Minibinder design against a bacterial DUF5067 domain-containing protein

On this bacterial DUF5067 domain-containing protein, the binder covers a helical patch of aromatic and acidic residues and a neighbouring loop with exposed backbone. It also reaches a hydrophobic stretch near the target's N-terminus. All structures and changes in binding here are computed, not measured.

Target sequence: MKKIVLLGLGIVFLSGCTSNNNETSNSSSQEKDSVSTPHSVATTVSESSSESEAAGVTFENTTLTTPEGIFTLTGSKSNESEDGDKSIFVTFDYKNTTEENQNLEFLIWDYFDAKQIFPDTTESLNYLMYMDDFAYYDLYEKTQVEINPGATVQAGYGFLLKDADYPLIIDFMEDPSTPIGRIEYDY

Starting minibinder, 91 residues: GKREEAKRIVRETMKQIAELFPEVSPDFLEEVKEEILERLEEIPMSLSSPKRLEKARNIARDIYKKVKLVGNDELVEAIIQLFDMIEEALA

Predicted starting complex, target first:
Amino acid sequence: MKKIVLLGLGIVFLSGCTSNNNETSNSSSQEKDSVSTPHSVATTVSESSSESEAAGVTFENTTLTTPEGIFTLTGSKSNESEDGDKSIFVTFDYKNTTEENQNLEFLIWDYFDAKQIFPDTTESLNYLMYMDDFAYYDLYEKTQVEINPGATVQAGYGFLLKDADYPLIIDFMEDPSTPIGRIEYDY
Amino acid sequence: GKREEAKRIVRETMKQIAELFPEVSPDFLEEVKEEILERLEEIPMSLSSPKRLEKARNIARDIYKKVKLVGNDELVEAIIQLFDMIEEALA
Repeated sequence: MKKIVLLGLGIVFLSGCTSNNNETSNSSSQEKDSVSTPHSVATTVSESSSESEAAGVTFENTTLTTPEGIFTLTGSKSNESEDGDKSIFVTFDYKNTTEENQNLEFLIWDYFDAKQIFPDTTESLNYLMYMDDFAYYDLYEKTQVEINPGATVQAGYGFLLKDADYPLIIDFMEDPSTPIGRIEYDY
Repeated sequence: GKREEAKRIVRETMKQIAELFPEVSPDFLEEVKEEILERLEEIPMSLSSPKRLEKARNIARDIYKKVKLVGNDELVEAIIQLFDMIEEALA
């Protein structure tokens, strides 16, 4: 392990970690109980001034443009688990505009800040990795694989609501502290 | 059990990370380790495997964002690998 860092590769290998086979948690849920499709209208909310030449990050209408690619928001689906947990699954197209493979989930973690704003608090939201109903699994799966250069895919990502009476808010971030756009989704 | 194995992985791996990245504050890495351990303890083991993995992945996202602020891409990769192993243990 140390010799890998001494070689300057920055790769961490953990001896004793055995990659079990391609265990697939059986994720056989189907979207069955969530039939409502809220019509989410993407709304660009201008933060106070764009303070900088974004490093190639812009949000206009429903399109987020980044150095790693272009996200076009296409809609959402409201969902409720068997336990009564309510979520919104946000859908989008993604185009990899680079010459390298891109990990879409990490781009979402980099550029999307999902939250709900309550009268007294602003609270970050958890996202859903394994949907109770897997009708959207094909869209979710695109966030779990690398996307080839030049490719366009349809994808989606789920966010667990703390209170369905308040909208899901996604701020688009040019860096960890600088929001440059906003979209809201109603449950 | 699965949680104790995940915690063992965290302790061993974070020790290796501290050795591999001496330029990173030891106190910061200790804080990261303790946060991961505390949040793993909060995952109800009565949850199904997919639900446990969901909880773990949300921890991963939060830690990823915190570690990314350090500005060391190799450290971020090491943290991602750590969470891949945690998720395998919790599956």

Binder helix 3 supplies most of the starting contacts, facing target F106, W109 and D110 in the patch and target L125 to Y130 in the loop. Each mutant is made from the running best and compared with it.

The first mutant is K65M, at a helix 3 lysine that grazes target W109, F112 and D113. With it, the binder likely ranks alongside the running best. Methionine only brushes target W109 and D110. As the binder shifts, helix 1 gains contacts with target L7 and L9, while binder R61 loses its hydrogen bond to target L125, so the changes may cancel.

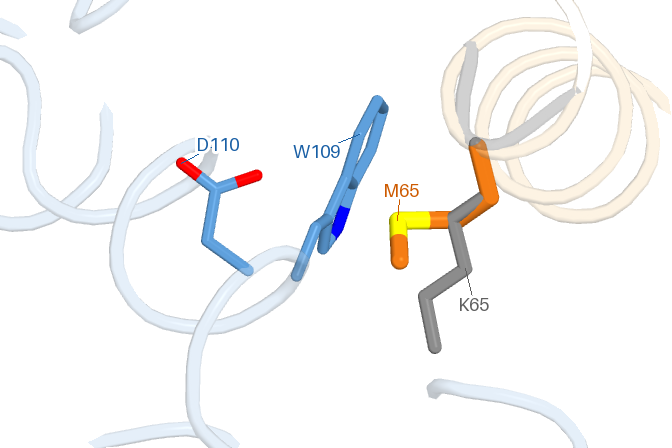
K65M beside target W109 and D110, with the old side chain gray, the new one orange and target residues blue. Only one of the repeated predictions is pictured each time, with dashes for its possible hydrogen bonds; the text follows the consensus of the predictions, so the two can differ.

N58I replaces a helix 3 asparagine that lies against target N126 and Y127 and hydrogen bonds to the Y127 backbone. The change seems to hurt predicted binding badly. Isoleucine keeps only the N126 contact, and binder E54 loses its bond to the target M129 backbone too. A hydrocarbon side chain cannot hydrogen bond, which probably loosens the hold on the loop.

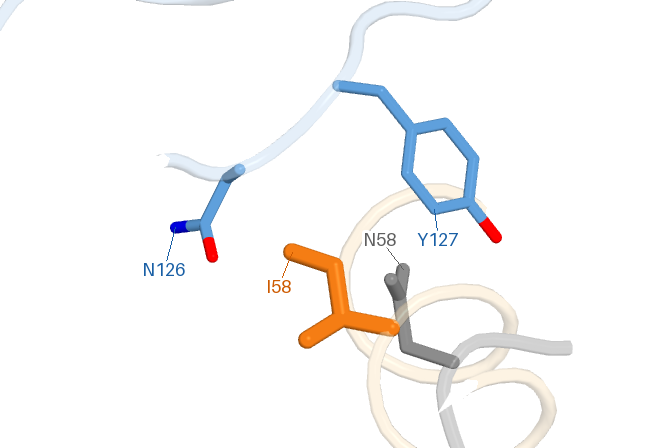
N58I with target N126 and Y127.

L20E puts a charge on helix 1, where leucine rests on target V12. The prediction reads as a non-event for binding. Glutamate finds no lasting partner, suggesting that the leucine contact is worth little.

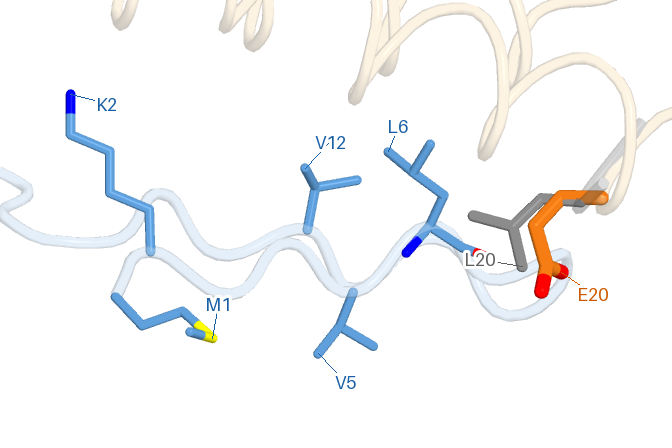
L20E with target M1, K2, V5, L6 and V12.

E74W changes a helix 4 glutamate that has no regular contact with the target. Modelled engagement is comparable to the running best. Tryptophan leans on target K3, while binder N58 stops packing against target Y127, possibly an even trade.

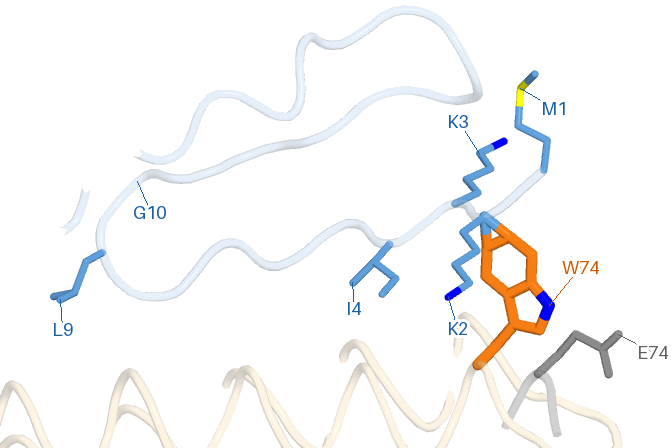
E74W with target M1 to I4, L9 and G10.

L20Q swaps the helix 1 leucine beside target V12 for a neutral amide. The binder is expected to hold on about as tightly as the running best. Glutamine, like glutamate, makes no persistent contact. Elsewhere, binder M85 picks up target F13 and binder N58 loses its packing with target Y127.

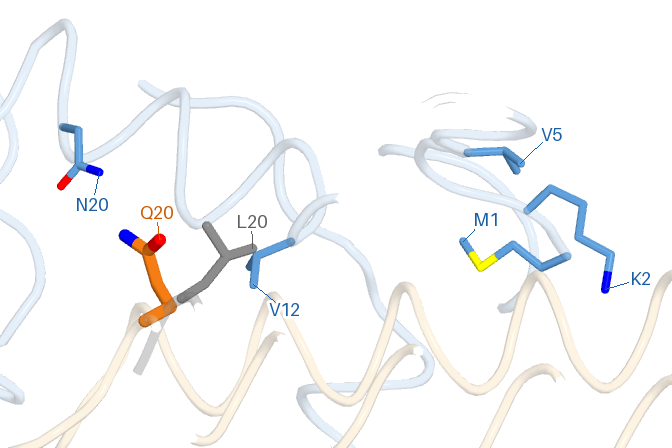
L20Q with target M1, K2, V5, V12 and N20.

T13M lengthens a helix 1 residue that just skims target L14. This mutant likely ranks level with the running best. Methionine meets target I4 in a shifted pose, but that hydrophobic contact appears to add little.

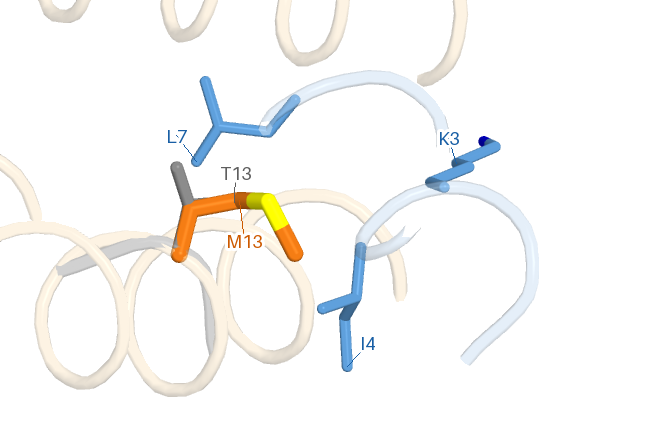
T13M with target K3, I4 and L7.

P50K replaces the proline at the start of helix 3, which sits against target Y130. The change seems to help predicted binding, and it is carried forward. Lysine lies along target M129 and M131 and hydrogen bonds to the M129 backbone, although binder R57 loses contact with M129. The likely benefit is a long side chain that offers both a nonpolar stem for the methionines and a hydrogen bond donor.

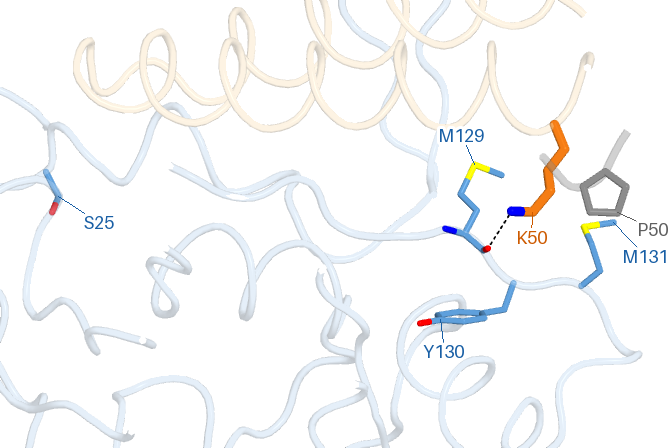
P50K with target S25, M129, Y130 and M131.

K68F alters a helix 3 lysine that touches target D110 and forms a salt bridge with it. The prediction reads as a loss for binding. Phenylalanine has no stable partner, and new contacts from binder K65 to target W109 apparently cannot make up for the missing charge pair.

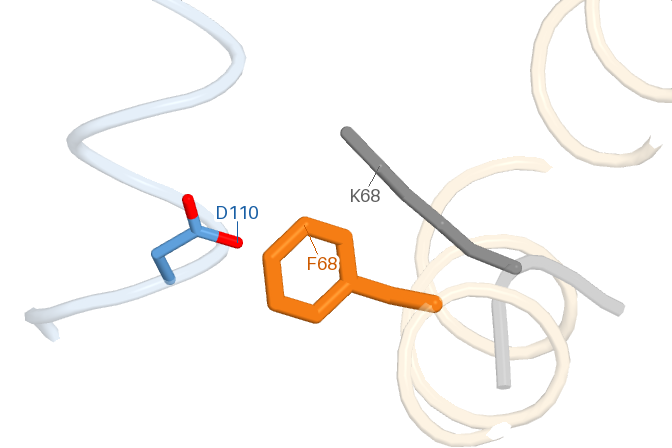
K68F with target D110.

M85F changes a helix 4 methionine that now only grazes target L6. Computed engagement is similar to the running best. The ring settles on L6, and binder Q16 gains packing and a hydrogen bond with target V5. Added contact near the target's N-terminus again seems to count for little.

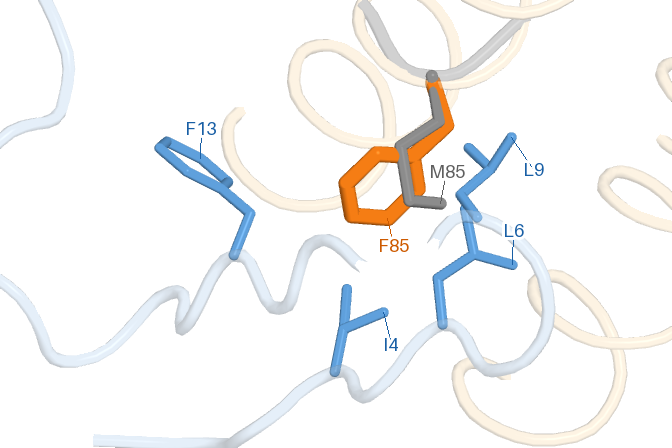
M85F with target I4, L6, L9 and F13.

A60K extends a helix 3 alanine that scarcely reaches target W109. Afterwards the binder is predicted to hold on more tightly, and A60K joins P50K in the running best. Lysine rests against W109, plausibly covering more of the broad indole ring than a methyl group can. Binder R57 also regains target M129 and gives up its salt bridge to target E105, so the gain may not be purely local.

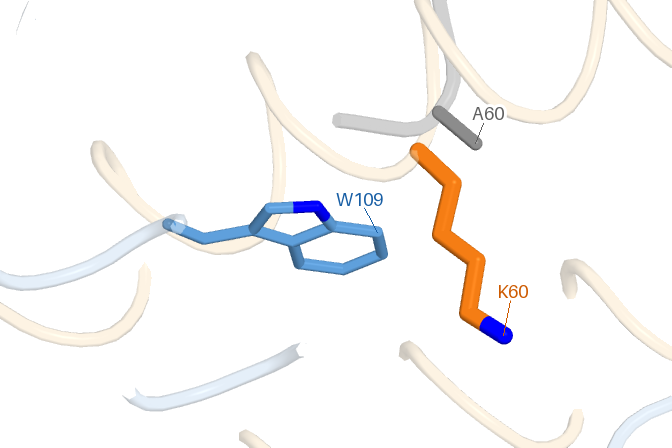
A60K with target W109.

E54D shortens a helix 3 glutamate that contacts target L128 and M129 and hydrogen bonds to the M129 backbone. With it, the binder likely ranks far below the running best. Aspartate keeps the bond but loses L128, and binder K50 loses its hold on target M129 and M131. Since the charge is unchanged, reach is the probable cause: the binder may have to move to keep the bond, pulling K50 away.

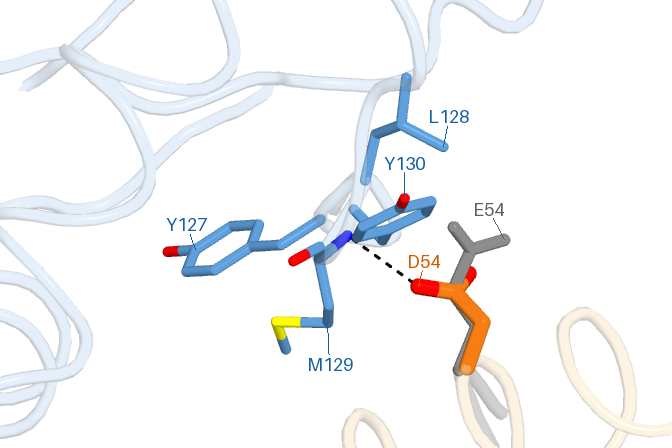
E54D with target Y127, L128, M129 and Y130.

L69A trims a helix 3 leucine that lies on target P176. The change seems to do nothing to predicted binding. Alanine only just reaches the proline, so this contact looks dispensable.

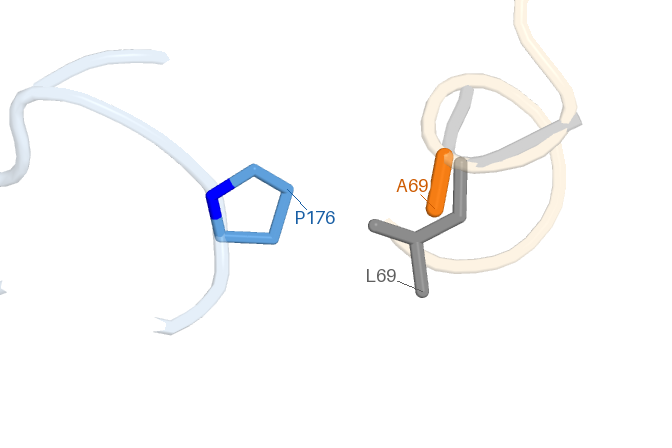
L69A with target P176.

T13V replaces the helix 1 threonine, which by now has no consistent target contact. The prediction is a non-event for binding. Valine and binder E12 both meet target L6, and binder Q16 engages target V5. As with methionine here, extra hydrophobic contact brings no evident benefit.

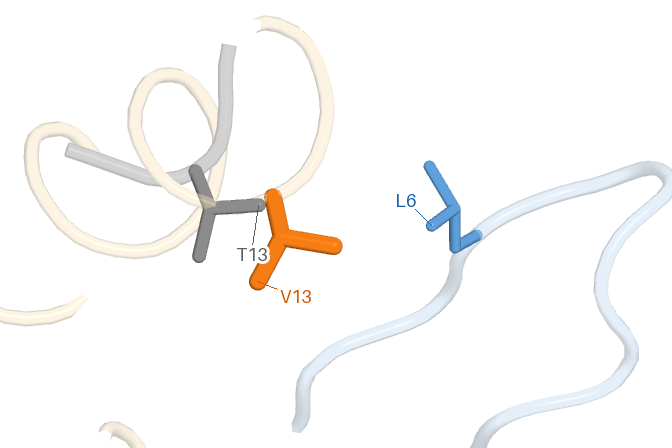
T13V with target L6.

R61F changes a helix 3 arginine that lies against target W109 and Y127 and hydrogen bonds to the target L125 backbone. Modelled engagement is sharply reduced. Phenylalanine keeps both aromatic neighbours but cannot make the bond. Target Y127 also loses a hydrogen bond with the binder R57 backbone and its packing with binder N58. Gains from binder R57 to target E105 and binder K65 to target W109 do not compensate, suggesting that arginine's polar tip helps align the helix with the loop.

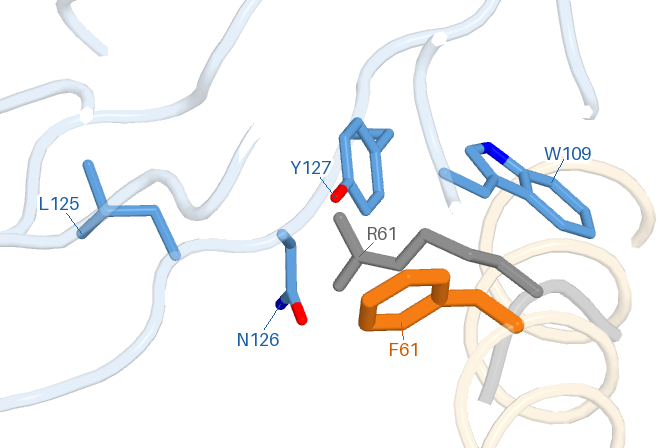
R61F with target W109, L125, N126 and Y127.

R8L removes a charge from helix 1, at an arginine with no lasting target contact. The binder is expected to hold on about as tightly as before. Leucine finds no partner either, presumably because the position is too far from the target.

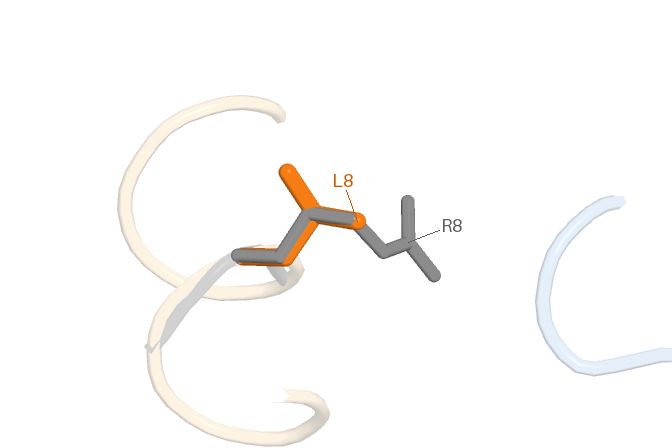
R8L, with no target residue close enough to draw.

L20F enlarges the helix 1 leucine, which has no settled contact in the running best. The mutant likely ranks alongside that design. Phenylalanine lies against target K2, K3 and I4, and its backbone hydrogen bonds to K2. With acidic, amide and aromatic replacements all making little difference, the position seems permissive.

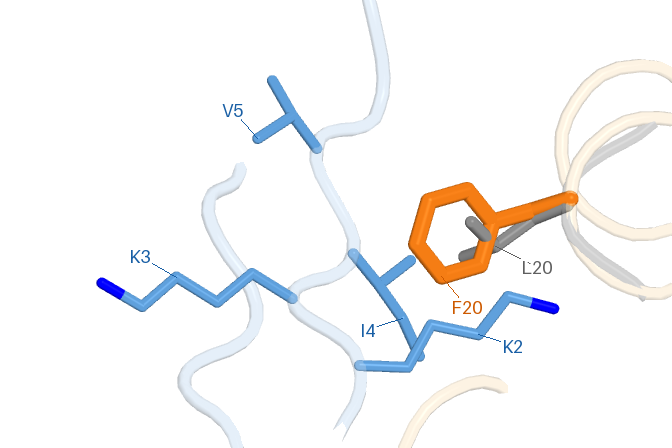
L20F with target K2, K3, I4 and V5.

E77K reverses the charge of a helix 4 glutamate that lacks a regular target partner. The change seems to leave predicted binding where it is. Lysine also stays unengaged, so the sign of the charge probably matters little here.

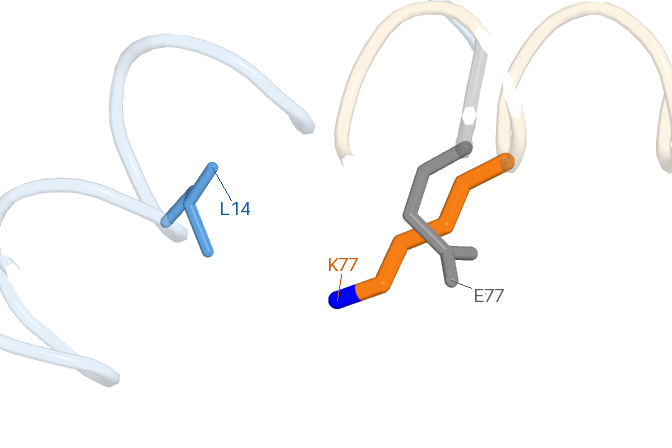
E77K with target L14.

E54Q neutralises the helix 3 glutamate that touches target L128 and M129 and bonds to the M129 backbone. The prediction reads as neither gain nor loss. Glutamine keeps all those contacts. Set beside E54D, this suggests that the position needs length and hydrogen bonding more than negative charge.

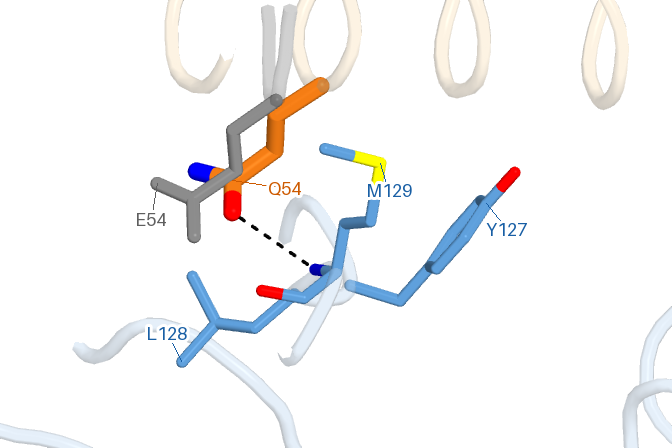
E54Q with target Y127, L128 and M129.

The best design overall carries P50K and A60K. It is predicted to bind far better than the starting design, and its interface is modelled with confidence.

Final sequence: GKREEAKRIVRETMKQIAELFPEVSPDFLEEVKEEILERLEEIPMSLSSKKRLEKARNIKRDIYKKVKLVGNDELVEAIIQLFDMIEEALA

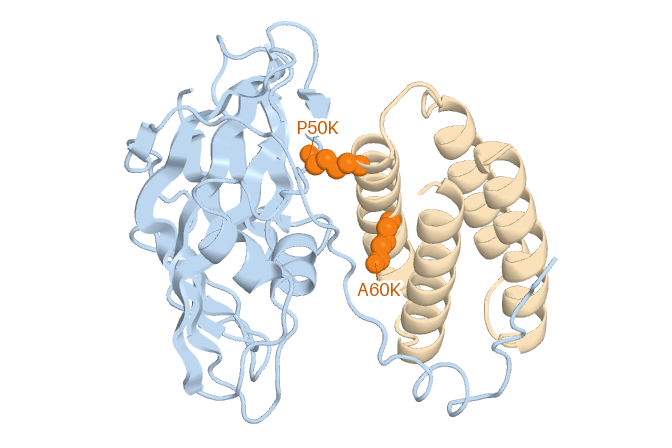
The final complex, with the target pale blue, the binder pale orange and binder K50 and K60 as orange spheres.

The predictions favor a binder that spans the target's loop and helical patch with helix 3. On the loop side, they favor polar side chains that reach the target backbone: lysine at binder position 50, glutamate or glutamine at 54, asparagine at 58 and arginine at 61. On the patch side, they favor lysine at 60 against target W109 and lysine at 68 paired with target D110. Binder Y64 also contacts this patch, though no mutant tests it.

The changes to avoid are shortening position 54 and putting hydrophobic residues in place of the hydrogen bonds or salt bridge at 58, 61 and 68. Binder positions 65 and 69 and those tried in helices 1 and 4 appear tolerant, and extra contact with the target's N-terminal stretch brings no predicted gain.